A binder for this helix-turn-helix XRE-family like protein faces a mixed surface. The site is mostly helical, with oily side chains lying among charged ones. Covering the oily groups releases water, but burying a charge without a partner is costly, and one fold has to manage both.

The target sequence: MNTRLKKLRLNLNLSQEAFGRKLGVGKTAISKLELGENKISEPMIKLICKEFNVSSAWLKEGVGDMFNDMDVNLLNKVDEILSGEDEFYKNILRTIVNLSDEDLLLFKRVVDELAGKK

The starting design, a 91-residue minibinder: SVMERIRGMVALGEIMAPAALVLEILFPGFEFPIDTLKELEDIDETGEYEEEELEEMFDEMIDAYYTALFLMWQVKRRYRRYRRRVRRRRQ

Folding the sequences together gives this model.
């Protein structure tokens, strides 16, 4: 969660001070949250999601898009690749959208083994 | 062994790197650590590494792999959902 908090702030192009100001906290509080020195409380999670239109699933679990309206932007970029002239990017995108859930689970098991998990 | 784990990291990274390039276009907040993968490729060739630096490289690569897999799953699901909505509106 703390690394995703930092990714969010940098994506918004905000300093720790500016980001904290929108949340009612100081720069030091943001720094400690981003380093994992303090836990991000549930009220703080709700405030972050409200202020920046952030998906709580993404912030808490890394699930889904960073922003709640990302579906439109994603689909526009998909359409741009599919309508473009670069067959390499088209072929990679086609591969991604046609992967089965079992294929992705197999890849996840490989990552789990490399990470030392079961 | 450590060297077997390095080879596995490199092999998976090489397989996933093309998909990661597409994912960076689709998800601007995602950055695949291509430079770290290249460092691991060099370590795989030389066998020379610092233990603490290697662990940091593994952590970075593992996080990127999990993220990439999740993002691929999201692209797959959202694209299929979009296709269904377009078909309904035409009918």
């Amino acid at each position: 969660m703390n690394t995703r908090l930092k990714k969010l702030r940098l994506n918004l192009n905000l300093s720790q001070e500016a980001f904290g100001r929108k949340l009612g906290v100081g720069k030091t509080a943001i720094s400690k949250l981003e380093l994992g020195e303090n836990k991000i409380s549930e009220p703080m999670i709700k405030l972050i999601c409200k202020e920046f239109n952030v998906s709580s699933a993404w912030l808490k679990e890394g699930v889904g898009d960073m922003f709640n309206d990302m579906d439109v932007n994603l689909l526009n970029k998909v359409d741009e690749i599919l309508s473009g002239e670069d067959e390499f990017y088209k072929n990679i995108l086609r591969t991604i959208v046609n992967l089965s859930d079992e294929d992705l689970l197999l890849f996840k098991r490989v990552v789990d083994e490399l990470a030392g998990k079961k | 062994s450590v060297m077997e784990r390095i080879r596995g990291m490199v092999a998976l990274g090489e397989i996933m790197a093309p998909a990661a390039l597409v994912l960076e276009i689709l998800f601007p907040g995602f950055e695949f650590p291509i430079d770290t993968l290249k460092e691991l490729e060099d370590i795989d060739e030389t066998g020379e590494y610092e233990e603490e630096e290697l662990e940091e490289m593994f952590d970075e690569m593992i996080d990127a792999y999990y993220t990439a897999l999740f993002l691929m799953w999201q692209v797959k699901r959202r694209y299929r959902r979009y296709r269904r909505r377009v078909r309904r509106r035409r009918q």

All structures and binding outcomes here come from computation, not measurement. Edits are always to the binder, and each design builds on the running best, initially the starting design.

## Design 1

The first edits are Arg5Val, Leu23Trp and Leu69Glu. Arg5 hydrogen-bonds to the backbone of target Leu114, Leu23 has no steady contact, and Leu69 rests against target Phe107 and Lys108.

Taken on its own, this trio appears to disfavor predicted binding, and it is dropped. Val5 loses the hydrogen bond, while Trp23 meets target Ile96 as binder Ala19 and Val22 leave it. Glu69 keeps the old neighbors, but a charge beside an oily ring may be costly.

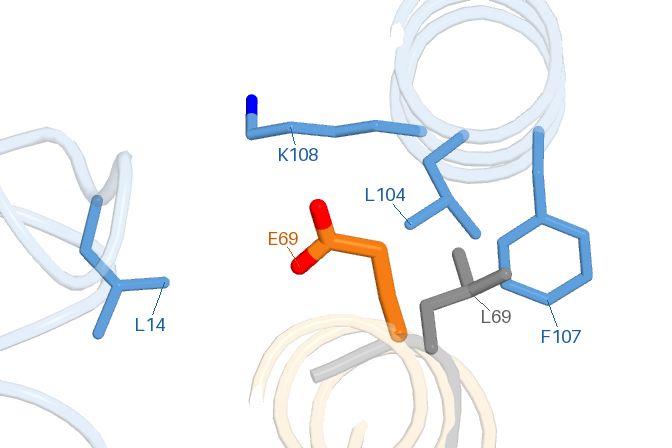
Leu69Glu near target Phe107 and Lys108, with the old side chain gray, the new one orange and target residues blue. These views use one predicted model apiece and draw its polar contacts as dashes; a bond that most other predictions lack is treated as absent in the text.

## Design 2

Tyr66Glu and Arg78Gln both alter helix 3. Tyr66 touches target Val111 and hydrogen-bonds to Asp112, while Arg78 touches target Leu74 and forms a salt bridge with Asp71.

Judged against the running best, the pair confers essentially no change in predicted binding and is not kept. Glu66 pairs with target Arg21 but sits near the like-charged Asp112. Gln78 reaches target Met70 and hydrogen-bonds to the Asp71 backbone. Gains and losses may cancel.

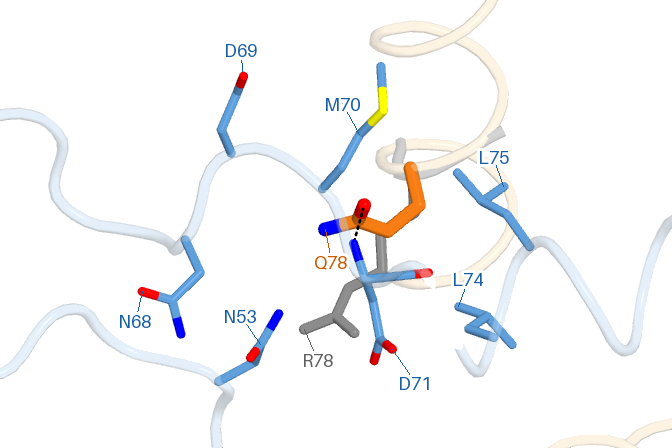
Arg78Gln beside target Met70, Asp71 and Leu74.

## Design 3

Arg5Lys and Ile25Val are conservative edits in helix 1. Arg5 holds target Leu114, and Ile25 touches target Tyr89, with a backbone hydrogen bond to Lys77.

With both included, the binder is expected to track the running best closely, so neither stays. Lys5 preserves the hydrogen bond to the target backbone, while the shorter Val25 only grazes its neighbors, apparently at little cost.

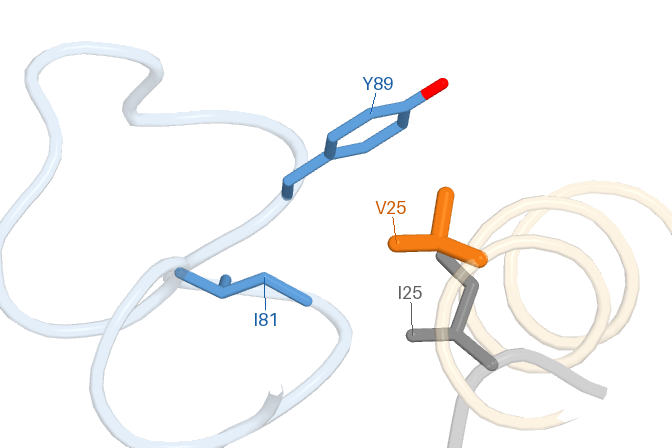
Ile25Val near target Ile81 and Tyr89.

## Design 4

Next come Pro28Glu and Arg78His. Pro28, in a loop, just brushes target Lys77, and Arg78 pairs with target Asp71.

On its own, the combination appears binding-neutral in the prediction and is set aside. Glu28 gains a salt bridge to target Lys77, while His78 lies against target Met70 and Leu74 without the old bridge. One charge pair may simply replace another.

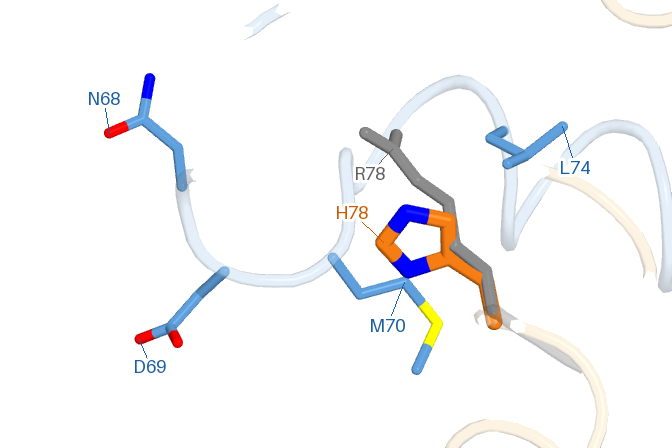
Arg78His beside target Met70 and Leu74.

## Design 5

This design combines Ala19Gly and Lys76Tyr. Ala19 touches target Ile96. Lys76 lies along target Val97, Leu99 and Leu104, ending in a salt bridge to Asp101.

Against the running best, the edits confer diminished predicted binding and are discarded. Gly19 hardly reaches the target, and Tyr76 contacts target Leu99, Ser100 and Asp101 with no salt bridge. The lost charge pair could be responsible, as could glycine loosening helix 1.

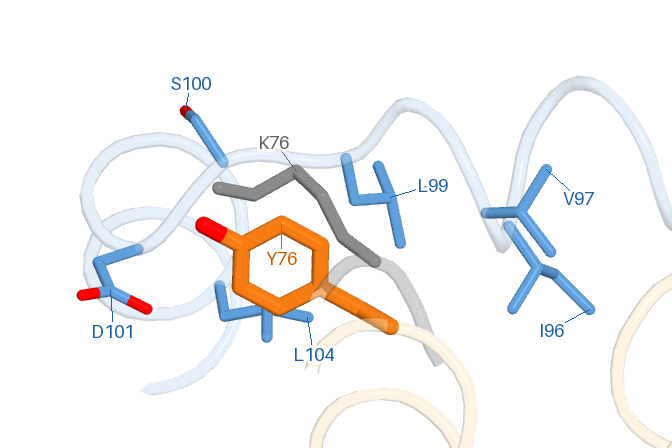
Lys76Tyr among target Leu99, Ser100 and Asp101.

## Design 6

The edits are Leu26Asp, Phe70Leu and Tyr79Ile. Leu26 nestles among target Leu74, Lys77 and Val78, Phe70 has no steady partner, and Tyr79 covers target Val78, Leu82 and Val97.

As long as these are included, the binder is predicted to fall far below the running best, which stands. No reliable bound arrangement emerges, so new contacts cannot be read. Putting aspartate among oily side chains is one plausible cause.

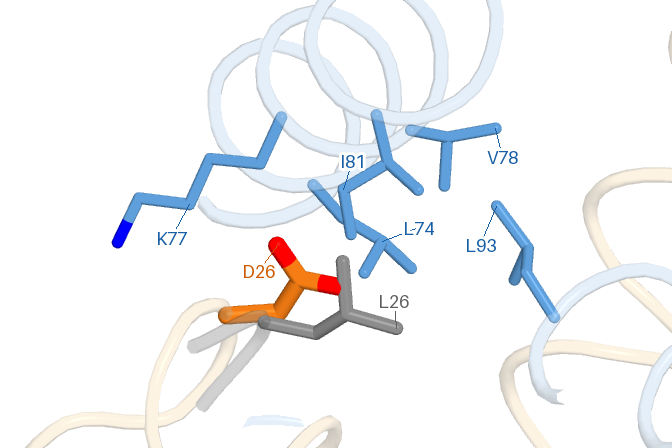
Leu26Asp laid onto the earlier design's pose, near target Leu74, Lys77 and Val78.

## Design 7

Met9Tyr and Arg81Tyr add two rings. Met9 leans on target Leu114, while Arg81 has no lasting contact.

Taken by itself, the pair appears neutral for modelled binding and is not adopted. Tyr9 touches target Leu114 and hydrogen-bonds to its backbone, but binder Arg5 loses its own bond there, suggesting an even exchange. Tyr81 only skims target Asp65.

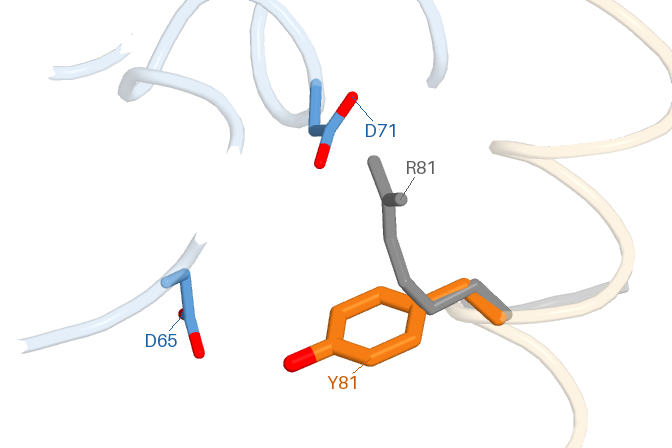
Arg81Tyr near target Asp65 and Asp71.

## Design 8

Met9Leu comes with Val22Tyr. Met9 contacts target Leu114, and Val22 fits against target Ile92, Leu93 and Ile96.

Compared with the running best, the pair weakens predicted binding and is dropped. Leu9 keeps the old contact, but Tyr22 meets target Ile92 and Thr95, leaving Leu93 and Ile96. The ring is probably too large for valine's niche.

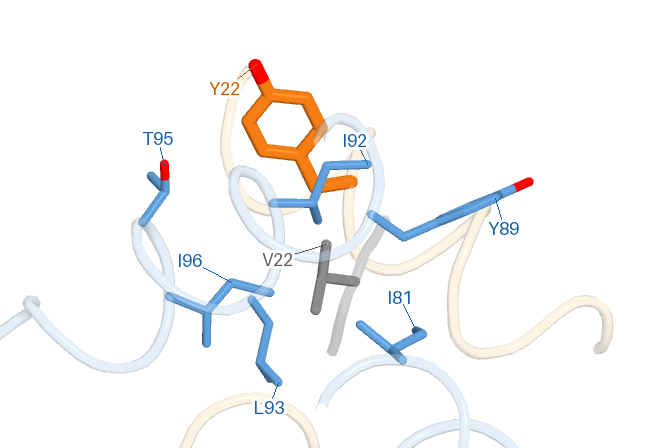
Val22Tyr among target Ile92, Leu93, Thr95 and Ile96.

## Design 9

Ile15Lys and Phe70Asn make two oily positions polar. Ile15 grazes target Phe107, and Phe70 has no regular partner.

With these edits, the binder is predicted to match the running best, which is unchanged. Neither new side chain holds a target contact, so both positions probably lie outside the working interface.

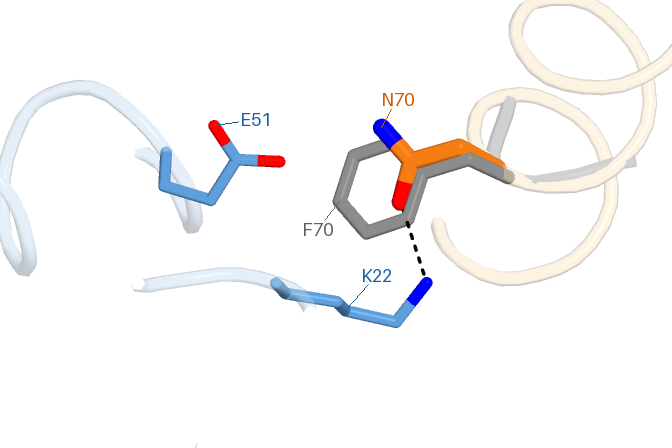
Phe70Asn with target Lys22 and Glu51.

## Design 10

Here the edits are Leu26Trp and Phe70Met. Leu26 sits against target Leu74, Lys77 and Val78, while Phe70 makes no steady contact.

Taken on its own, this pair appears to strongly disfavor predicted binding and is rejected. Trp26 reaches target Ile81 and Leu93, but binder Val22 loses target Ile96. Since Met70 remains unengaged and that position tolerates asparagine, crowding by tryptophan is the likelier cause.

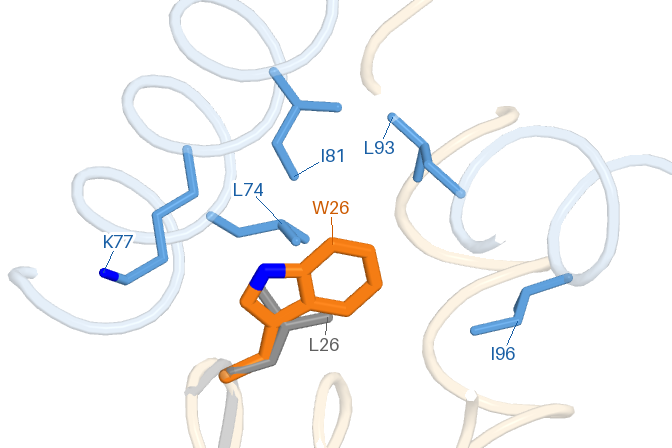
Leu26Trp among target Leu74, Lys77, Ile81 and Leu93.

## Design 11

Arg78Gln returns, now with Arg85Phe. Arg78 has its salt bridge to target Asp71, and Arg85 has no steady partner.

Judged against the running best, the pair confers improved predicted binding, and both edits carry forward. Gln78 hydrogen-bonds to the backbone of target Asp71 and touches Met70, Leu74 and Leu75. Phe85 also settles on target Met70. Covering that methionine may explain the gain, though neither edit is tested alone.

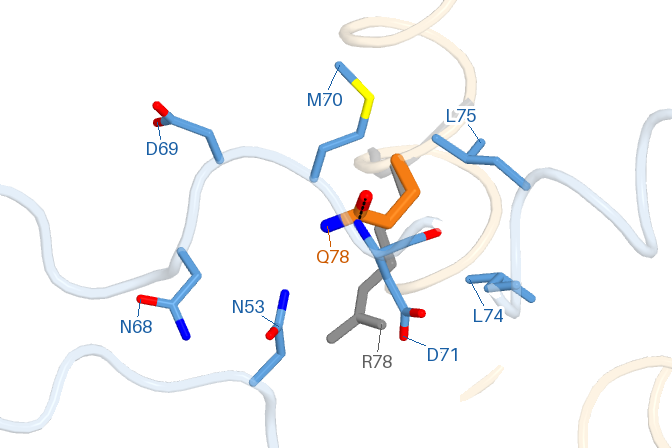
Arg78Gln beside target Met70, Asp71, Leu74 and Leu75.

## Design 12

Tyr79Ala and Arg81Pro both fall in helix 3. In the running best, Tyr79 touches target Val78 and Val97, and Arg81 forms a salt bridge with target Asp69.

As long as both are included, the binder is expected to underperform the running best, so they are dropped. Ala79 retains only target Val97, and Pro81 loses the bridge. Proline may also distort the helix.

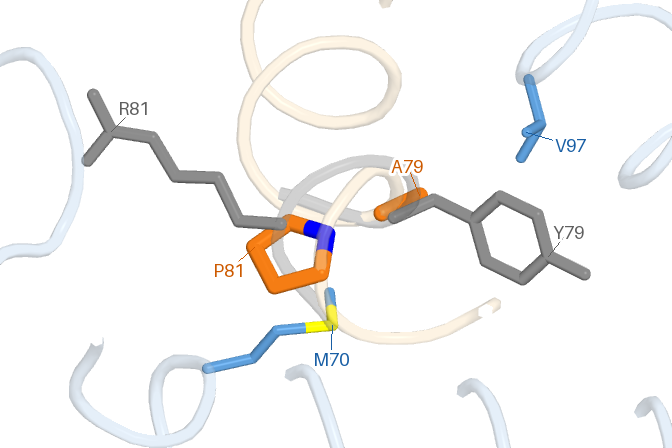
Tyr79Ala and Arg81Pro with target Met70 and Val97.

## Design 13

Val22Glu adds a charge and Lys76Leu removes one. Val22 sits among target Tyr89, Ile92, Leu93 and Ile96. Lys76 pairs with target Asp101 and hydrogen-bonds to the Leu99 backbone.

By itself, the combination appears to sharply disfavor computed binding and is discarded. Glu22 finds hydrogen bonds to target Thr95 and the Ile96 backbone, but these probably cannot repay burying a charge. Leu76 loses both of lysine's polar links.

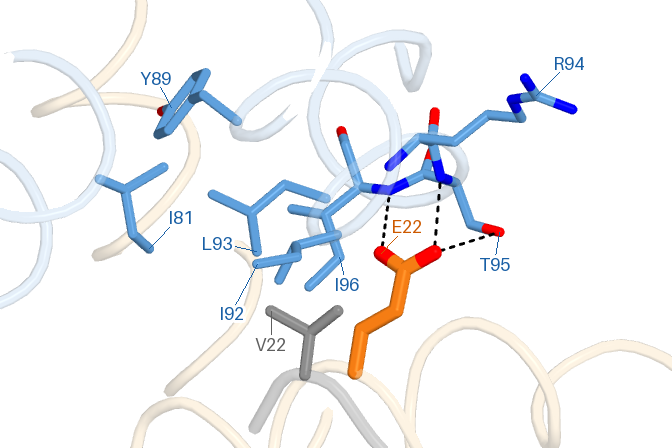
Val22Glu among target Ile92, Leu93, Thr95 and Ile96.

## Design 14

The edits are Arg5Asn and Gln74Leu. Arg5 hydrogen-bonds to the backbone of target Leu114, and Gln74 has no steady contact.

Relative to the running best, they confer no real change in predicted binding and are not kept. Asn5 moves to target Lys117, and the new leucine just brushes target Leu74. The arginine's hydrogen bond seems dispensable.

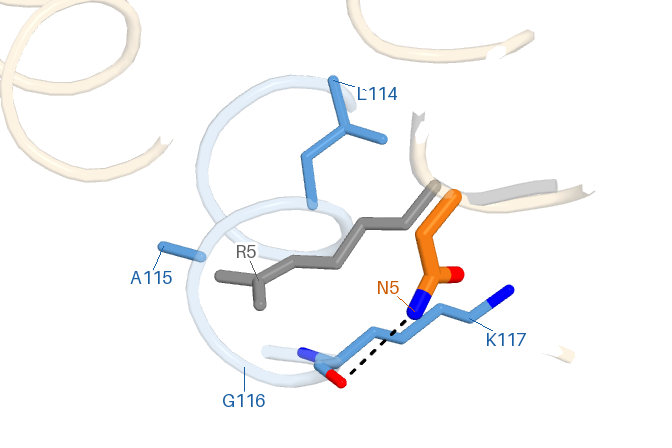
Arg5Asn near target Leu114 and Lys117.

## Design 15

Pro18Gln and Tyr82Arg alter helices 1 and 3. Pro18 rests on target Ile92, and Tyr82 on target Leu75.

With both included, the binder is predicted to outbind the running best, and it takes over. Arg82 keeps target Leu75, adds Met70 and forms a salt bridge with Asp79, while Gln18 scarcely touches the target. The new charge pair may help, as may removing proline from a helix: nearby binder Leu21 now reaches target Phe88 and Tyr89.

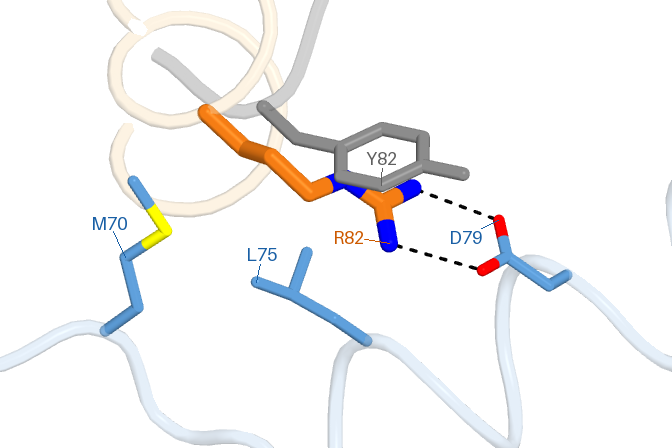
Tyr82Arg beside target Met70, Leu75 and Asp79.

## Design 16

This design combines Gln18Leu, Leu26Ile and Arg81Leu. Gln18 grazes target Ile92, Leu26 contacts target Leu74, Lys77, Val78 and Ile81, and Arg81 now lies on target Phe67.

Taken on its own, the trio appears to favor predicted binding, and all three edits stay. Leu18 meets target Phe88, Leu81 spans target Phe67 and Met70, and Ile26 keeps its neighbors except target Val78. Extra oily contact at the edges is a plausible reason.

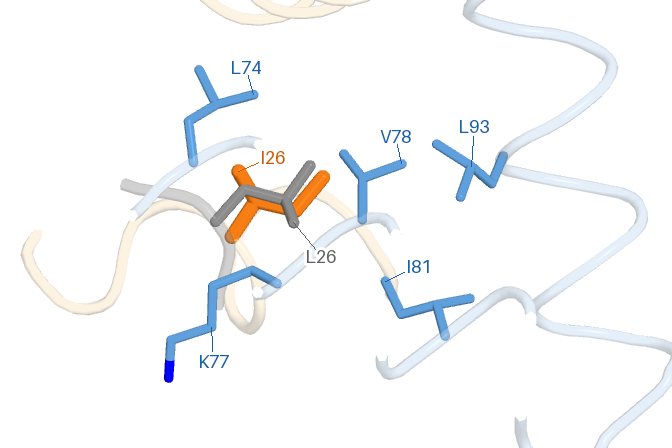
Leu26Ile among target Leu74, Lys77, Val78 and Ile81.

## Design 17

Ile26Leu and Gln78Arg restore two starting residues. Ile26 touches target Leu74, Lys77 and Ile81, while Gln78 engages target Met70, Asp71, Leu74 and Leu75.

Judged against the running best, the reversal confers diminished predicted binding and is dropped. Leu26 trades target Ile81 for Val78. Arg78 touches only target Leu74, and binder Leu81 and Arg82 both lose target Met70, suggesting that glutamine fits this cluster better.

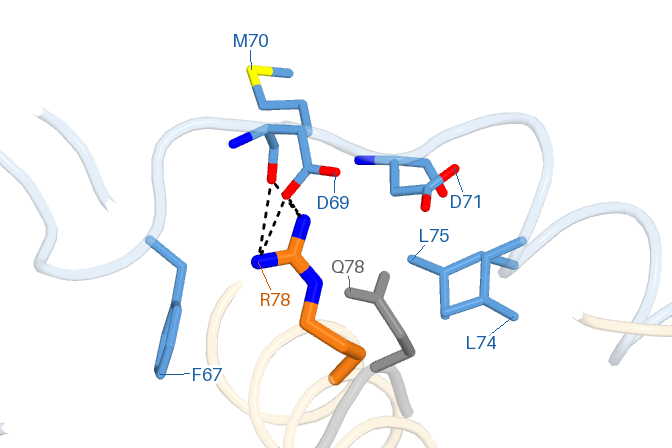
Gln78Arg near target Met70, Asp71, Leu74 and Leu75.

## Design 18

The edits are Ile26Tyr, Ile62Tyr and Gln74Ile. Ile26 sits against target Leu74, Lys77 and Ile81, Ile62 against target Val111, Leu114 and Ala115, and Gln74 skims target Leu74.

As long as these are included, the binder is expected to trail the running best by a wide margin, so none is kept. Tyr26 retains only target Leu74, Tyr62 only target Ala115, and Ile74 has no steady contact. Either ring may be too bulky for its place.

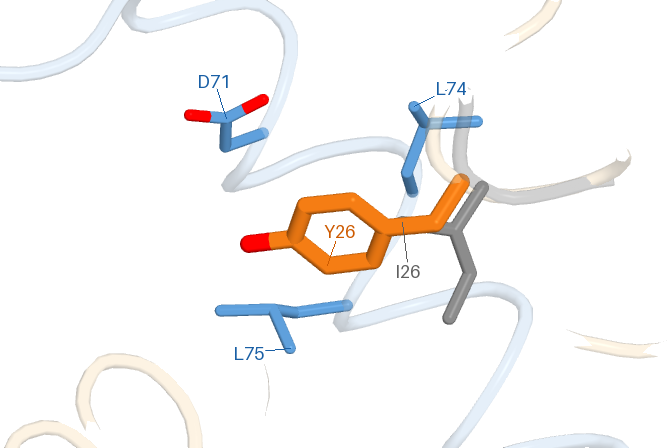
Ile26Tyr near target Asp71, Leu74 and Leu75.

## What the target wants

The overall best is design 16, predicted to bind far better than the start, with a confidently modelled interface. It carries Pro18Leu, Leu26Ile, Arg78Gln, Arg81Leu, Tyr82Arg and Arg85Phe.

Its sequence: SVMERIRGMVALGEIMALAALVLEIIFPGFEFPIDTLKELEDIDETGEYEEEELEEMFDEMIDAYYTALFLMWQVKRQYRLRRRFVRRRRQ

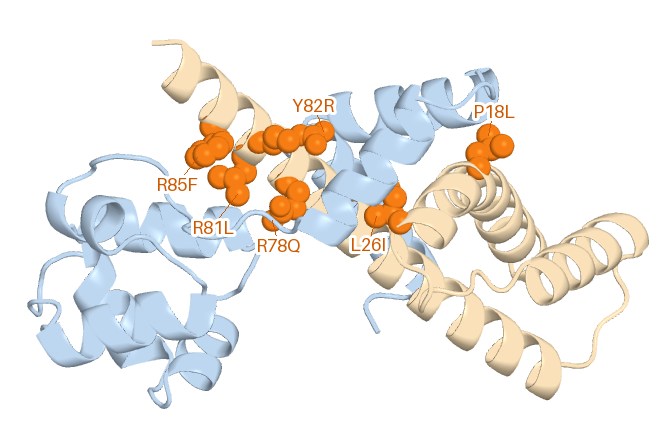
The final complex, with the target pale blue, the binder pale orange and side chains that differ from the start as orange spheres.

Because the edits come in groups, lessons about single positions are inferences. At the center, the predictions favor compact, oily binder residues: Val22 against target Ile92, Leu93 and Ile96, and isoleucine or leucine at 26 against target Leu74 and Lys77. Binder Leu12, Ile62 and Leu69 cover the target helix running through Phe107, Val111 and Leu114.

They also favor long, positive side chains that cross oily surface to reach an acid, as binder Lys76 does with target Asp101 and binder Arg82 with target Asp79. Around the target loop bearing Phe67 and Met70, the preferred binder set is Gln78, Leu81 and Phe85, while binder Leu18 extends the interface to target Phe88. Binder positions 15 and 70 seem permissive.

The predictions argue against large rings or negative charges at binder positions 22 and 26, and against replacing Lys76. More tentatively, they discourage a ring at 62, an acid at 69, shrinking Tyr79, and adding glycine or proline to the contacting helices.